# Side-chain replacements in a minibinder against L-2-amino-thiazoline-4-carboxylic acid hydrolase

The target was L-2-amino-thiazoline-4-carboxylic acid hydrolase from Candidatus Bathyarchaeota, or possibly one domain of it.

Target sequence: MSLQSPHEFYNVYRDDPAEAKREAYRIGQRMGLAIMEEEDIEGQGLKDLSEIIECAMRQIYGEHNTIVEDGRVIISNSGFCAIMRAALTHNFSWRWIDEHLAWPCLEGLASIVRCDYELRIPSARCRGDKECIHVFELKKDK

The site was largely helical. It included nonpolar target residues (F80, M84, L88 and W94), the basic R85, an acidic stretch (E37 to E39) and a loop running from Y61 to E63. The binder was a three-helix protein of 79 residues.

Starting binder sequence: EDLTPEEIRELFEDWDPEEERRFVRRAIRRLRRLLRRLRRRGHRRRRTIISFLRFLMALVVGGDFDEDLAEELRRLMRE

Nothing was tested experimentally, and all structures and effects on binding are model predictions. Each candidate was made from the best design so far and compared with it. All replacements were in the binder.

## Helix 2 at the target's F80 and R85

The first candidate carried E20N, replacing a glutamate that lay against the target's F80 and formed a salt bridge with its R85. Predicted binding was far weaker than for the starting design. The model could not place the variant reliably. Asparagine is shorter and uncharged, so loss of the ion pair was a likely cause.

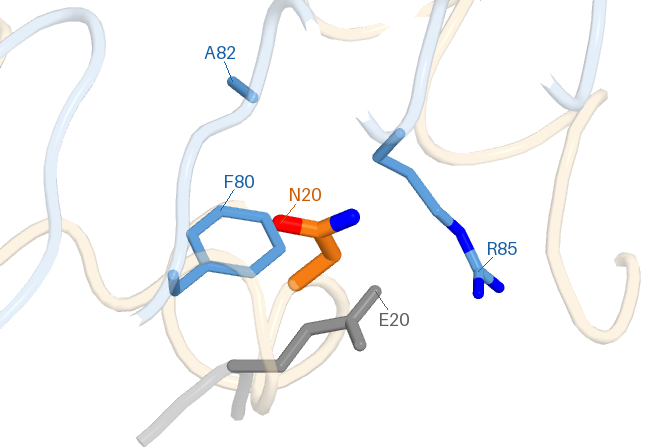
E20N laid onto the earlier pose near target F80, A82 and R85, with the old side chain gray, the new one orange and target residues blue. Each close-up shows one of several predicted models, with close polar atoms joined by dashes; a bond that most other predictions lack is treated as absent in the text.

E20R put a long, basic side chain in place of the same glutamate. This candidate scored far below the start and also lacked a dependable pose. Length alone evidently did not suffice, and arginine would be expected to repel the target's R85.

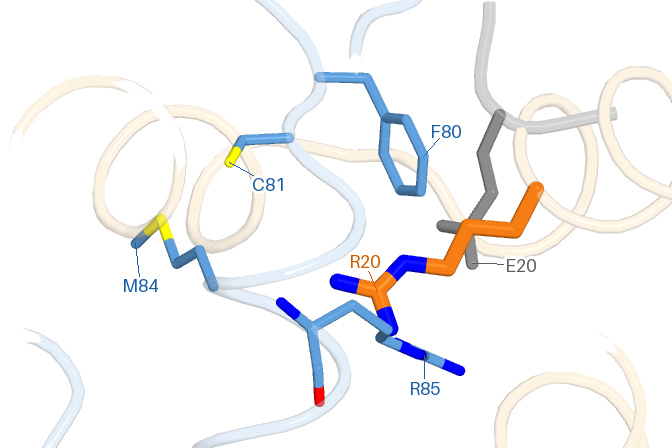
E20R laid onto the earlier pose, with target F80, C81, M84 and R85.

The next candidate combined E19Q, R26K and V61M. E19 had touched the target's G62 and F80 and hydrogen-bonded to its E63 backbone, R26 had bonded to the target backbone at R58 and Y61, and V61 had grazed target T89 and H90. The candidate underperformed in silico. Its placement was uncertain. Disturbed backbone hydrogen bonds may have contributed, but the three effects could not be separated.

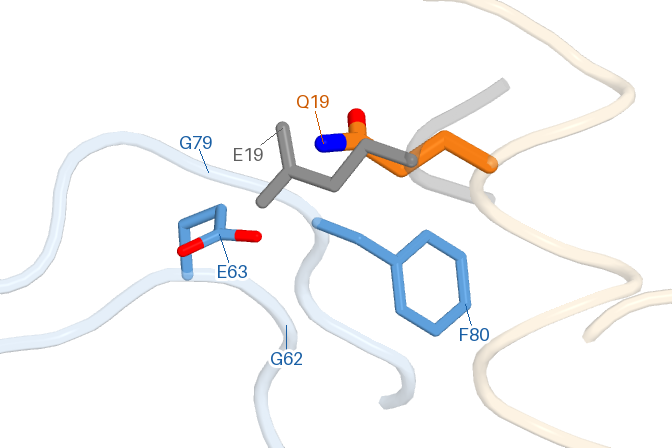
E19Q with target G62, E63, G79 and F80.

## Helix 1 at the target's M84, L88 and W94

L11F enlarged a leucine that rested on the target's M84 and W94. Predicted binding was essentially unchanged. The phenylalanine kept both partners and reached target R125, suggesting room for a ring but little gain from it.

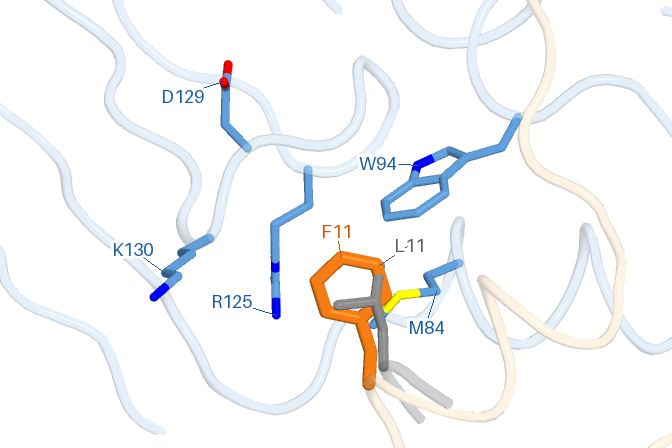
L11F with target M84, W94, R125, D129 and K130.

L11I exchanged the same leucine for its β-branched isomer. It scored level with the starting design. Isoleucine kept the target's W94 but lost M84, so the exact fit here appeared to matter little. Neither replacement was retained.

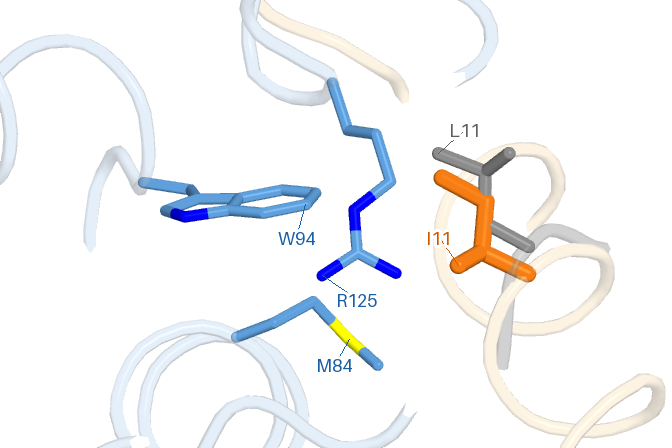
L11I with target M84, W94 and R125.

F12M replaced an aromatic ring that contacted the target's M84 and R85. The candidate outperformed the start in silico and became the best design so far. Methionine kept both contacts and added target L88, although binder L3 lost touch with target W94. The flexible chain probably followed this nonpolar helix face better than the rigid ring.

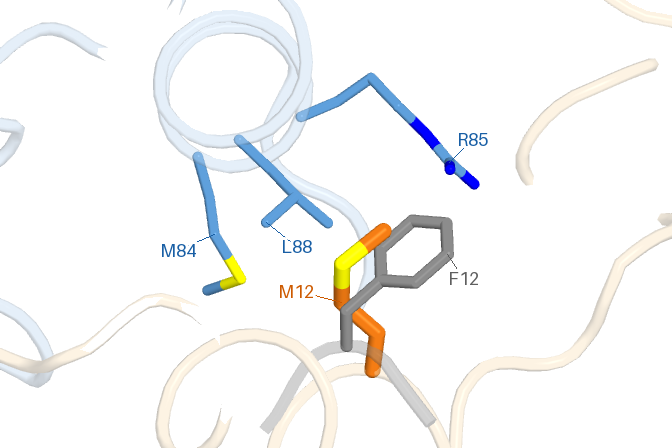
F12M with target M84, R85 and L88.

L3I, I8L and R22L were then made together on the F12M design. Binder L3 had touched target C126, I8 had sat against target M84, L88 and W94, and R22 had formed a salt bridge with target E63. The set was predicted to weaken binding. I3 moved to target W94 and L8 added target A87, but L22 had no lasting partner and binder L11 lost W94. The missing salt bridge was one plausible, unisolated cause.

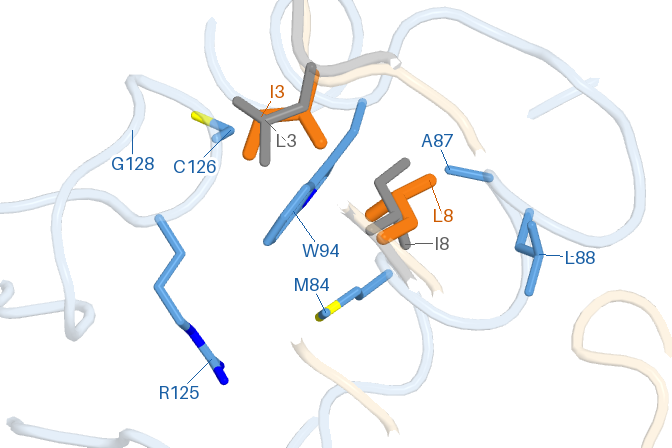
I8L and L3I with target M84, A87, L88, W94, R125, C126 and G128.

## Helices 2 and 3 and the binder's N-terminal segment

E20N was next made in the F12M background, where the glutamate still met the target's F80 and R85. It scored far below the best design so far. No reliable pose emerged, and M12 apparently could not offset the missing charge.

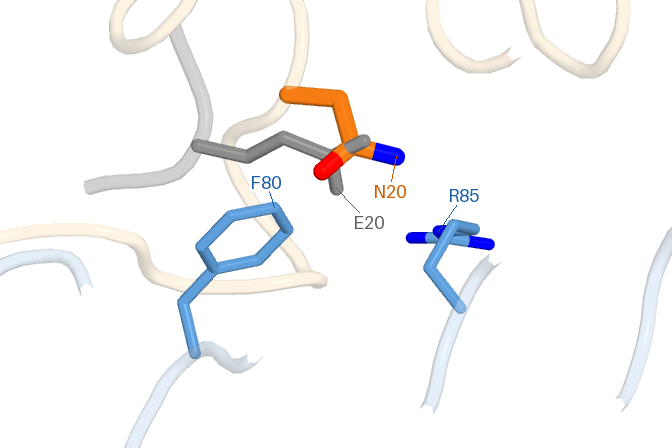
E20N laid onto the earlier pose, with target F80 and R85.

S51L replaced a helix 3 serine that hydrogen-bonded to the backbone of the target's L3. The predicted effect was neutral, and serine was kept. Leucine made a nonpolar contact with that same target residue, perhaps an even trade. Elsewhere, binder R30 lost its salt bridge to target E39, while a like-charge approach between binder R26 and target R58 disappeared.

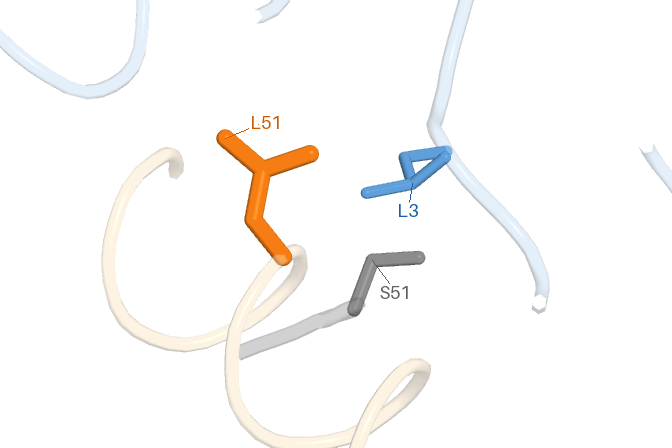
S51L with target L3.

Another candidate joined L11F, E20A and F52K. L11 had contacted target M84 and W94, E20 target F80 and R85, and F52 target M31 and Q59. Predicted binding was much weaker. The binder could not be positioned with confidence. Because L11F alone had been neutral, the likelier causes were removal of the carboxylate and introduction of a charge beside the target's M31.

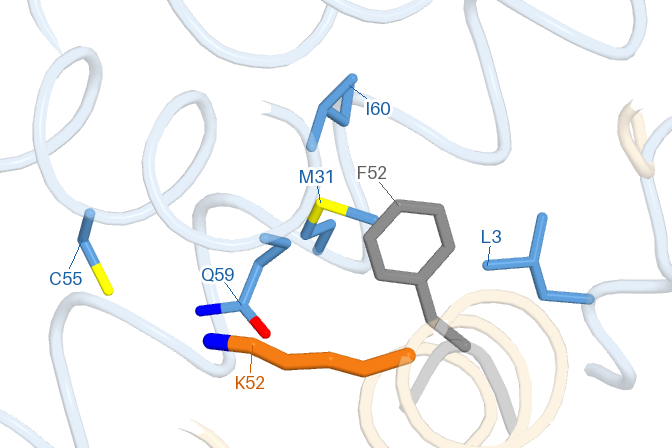
F52K laid onto the earlier pose, with target L3, M31, C55, Q59 and I60.

R37F, T48V and I49L altered an arginine paired with the target's E38 and two residues without persistent target contacts. The candidate performed about as well in silico as the best design so far and was not retained. F37 lay against target E37, V48 brushed target R30, L33 and A34, and L49 met A34. Modest packing gains may have balanced the lost salt bridge.

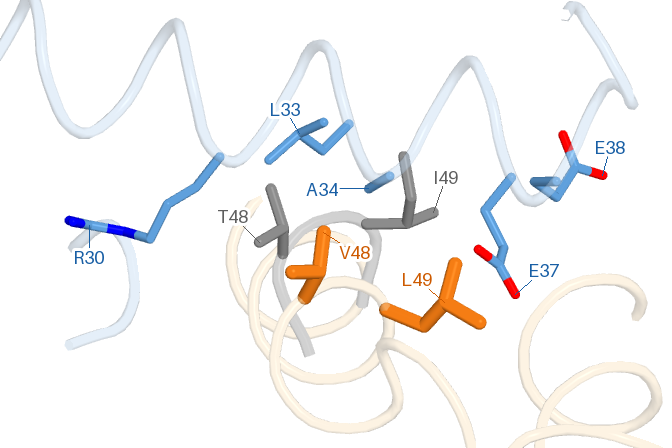
T48V and I49L, with the old binder laid onto the new pose, near target R30, L33, A34, E37 and E38.

D2E lengthened an aspartate that hydrogen-bonded to the target's S93. Predicted binding hardly moved, and D2 stayed. Glutamate preserved the bond and added some contact with that serine, so either acid seemed adequate.

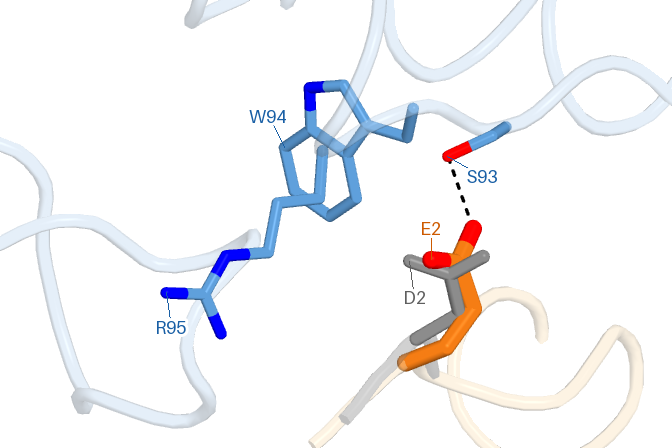
D2E with target S93, W94 and R95.

L11P, E20R and H43S were made as a set. L11 had rested on target M84 and W94, E20 had engaged target F80 and R85, and H43 had no regular partner. The combination was predicted to impair binding severely. The pose was unresolved. E20R alone had caused a similarly large drop and could have accounted for this one.

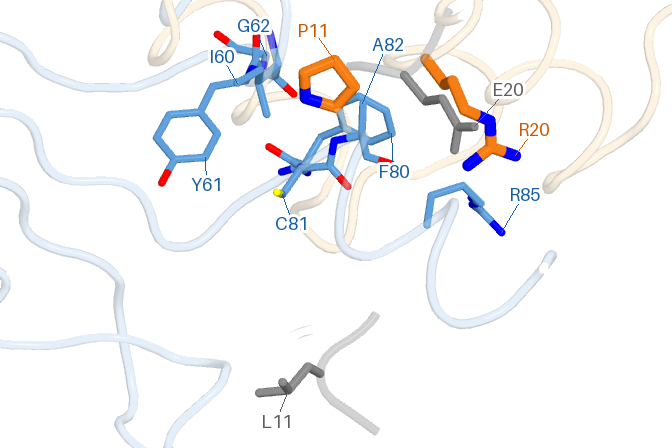
L11P and E20R laid onto the earlier pose, with target I60, Y61, G62, F80, C81, A82 and R85.

L11P was also combined with E1F and R30Y. Besides the contacts of L11 with target M84 and W94, these affected a glancing contact of E1 with target R95 and the contacts of binder R30 with target E39 (a salt bridge) and Q59. The candidate scored on a par with the best design so far and was not adopted. F1 leaned on target R95, P11 kept M84, and Y30 hydrogen-bonded to target E39 while touching C55 and Q59. Position 11 thus seemed to tolerate even helix-disrupting proline, although the other replacements may have compensated.

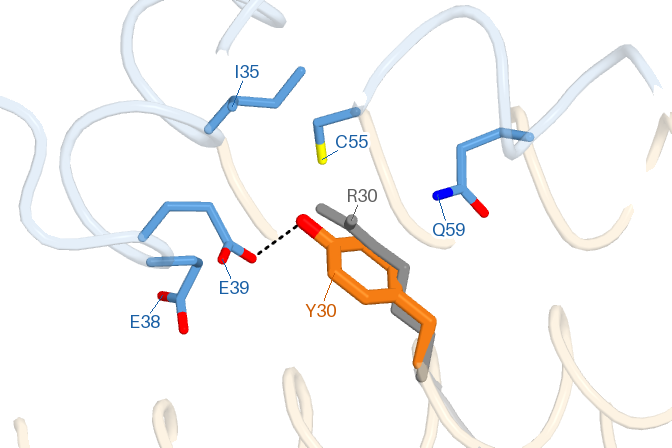
R30Y with target I35, E38, E39, C55 and Q59.

## Helix 3 at the target's A34 and P6

H43S, R45A and L59A each shortened a side chain. H43 had made no stable target contact, R45 had formed a salt bridge with target E37, and binder L59 had pressed against target P6. This candidate scored far above the F12M design and became the best design so far, carrying all three replacements forward.

S43 lightly touched target E37, and A45 sat against target A34 and E37. A59 kept target P6 and gained a hydrogen bond from its own backbone to target H90. Binder R46 formed a new salt bridge with target E38, binder L3 regained target W94, and the like-charge approach of binder R26 to target R58 vanished. Smaller side chains may have let helix 3 settle closer, but no single replacement could be credited.

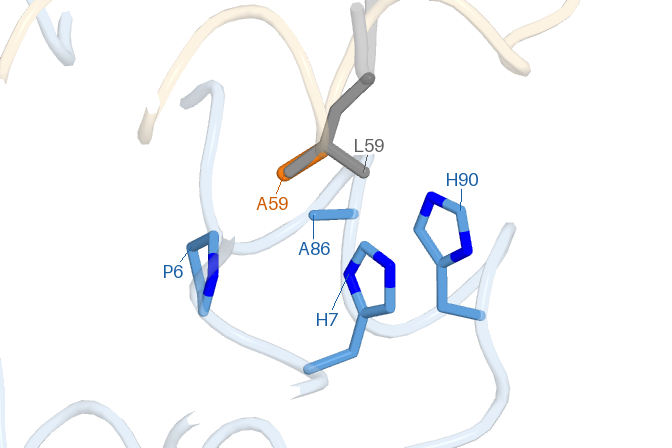
L59A with target P6, H7, A86 and H90.

## Helix 2 and the flanking helices

E20Q, R30I and R54N were introduced into that design. E20 had contacted target F80 and paired with R85, binder R30 had paired with target E39, and R54 had skimmed target Q4. Predicted binding was far weaker. Q20 kept target F80 and hydrogen-bonded to R85, I30 only grazed target Q59, and N54 bonded to target Q4. Binder E19 lost its hold on target G62 and F80. A neutral hydrogen bond was probably a poor substitute for the ion pair at position 20, although a second salt bridge was lost at the same time.

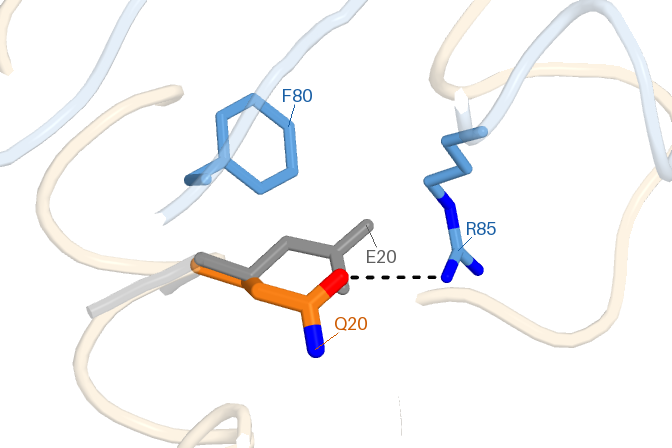
E20Q with target F80 and R85.

A further candidate comprised P5F, E19I and A58N. P5 had been in marginal contact with target L88, as had A58 with target Q4, S5, H7 and H90. E19 had nestled among target G62, E63, G79 and F80, bonding to the backbone of E63 and F80. The candidate underperformed the best design so far in silico. F5 reached target L88 and N91, and N58 bonded to the target's Q4 backbone, but I19 kept only a faint contact with F80. The isoleucine side chain cannot hydrogen-bond, which may have outweighed the gains.

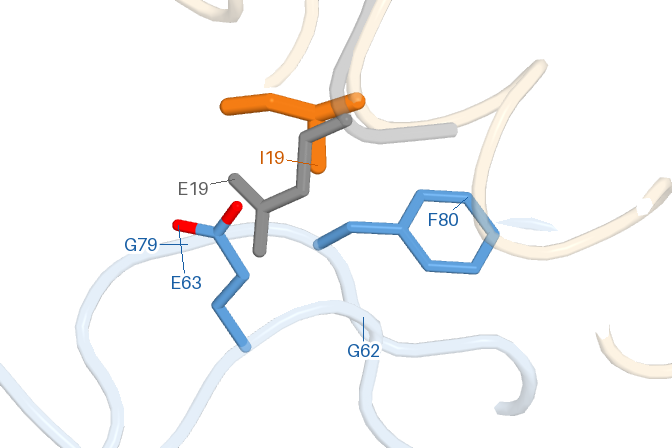
E19I with target G62, E63, G79 and F80.

E20N was applied alone to the same background, replacing the glutamate beside the target's F80 and R85. It was predicted to weaken binding greatly. As before, no credible pose was found, suggesting that the changes around helix 3 had not relieved the dependence on this charge.

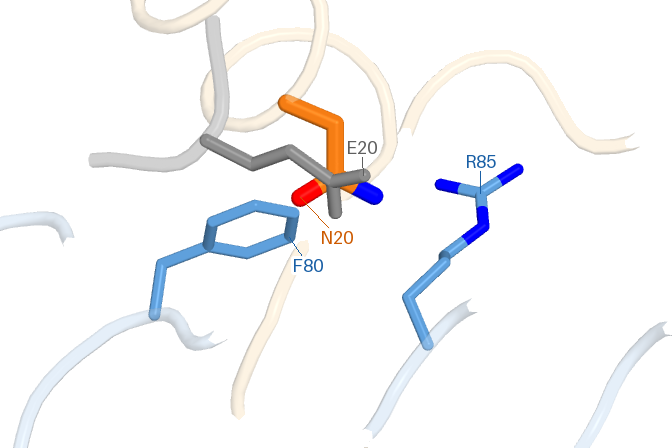
E20N with target F80 and R85.

## What the predictions favor at this site

The best design overall carried F12M, H43S, R45A and L59A. It scored far above the start, with a confidently predicted interface.

Final binder sequence: EDLTPEEIRELMEDWDPEEERRFVRRAIRRLRRLLRRLRRRGSRARRTIISFLRFLMAAVVGGDFDEDLAEELRRLMRE

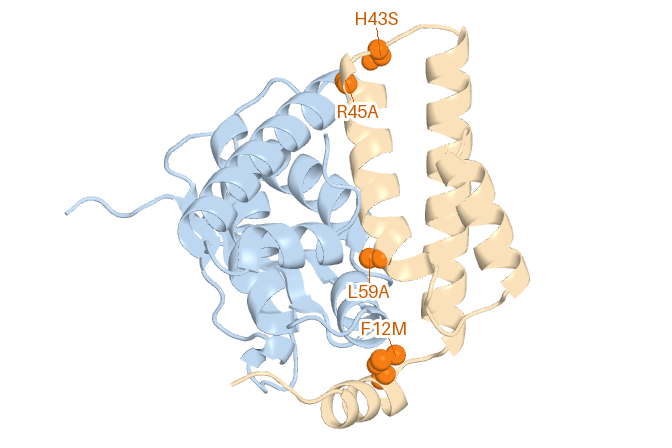
The final complex, with the target pale blue, the binder pale orange and side chains that differ from the start as orange spheres.

The predictions most clearly favored glutamate at binder position 20, against the target's F80 and R85. Every candidate that replaced it scored far lower. They also supported keeping E19, R22 and R26 along the target's R58 to E63 stretch, although this evidence came only from combined replacements.

On the target's M84, L88 and W94 surface, the model favored nonpolar side chains, with methionine preferred to phenylalanine at binder position 12 and considerable latitude at position 11. Binder W15 and F23 flanked target F80, and binder F55 covered the target's N-terminal segment, but none was varied. Small residues at binder positions 43, 45 and 59 were favored as a group, alongside basic R30, R37 and R46 facing the target's E38 and E39.

The predictions argued against a neutral or positive residue at position 20 and, less firmly, against giving up the polar contacts with the target's E63 loop. Added nonpolar contact at positions 11 and 51 brought no predicted gain in binding.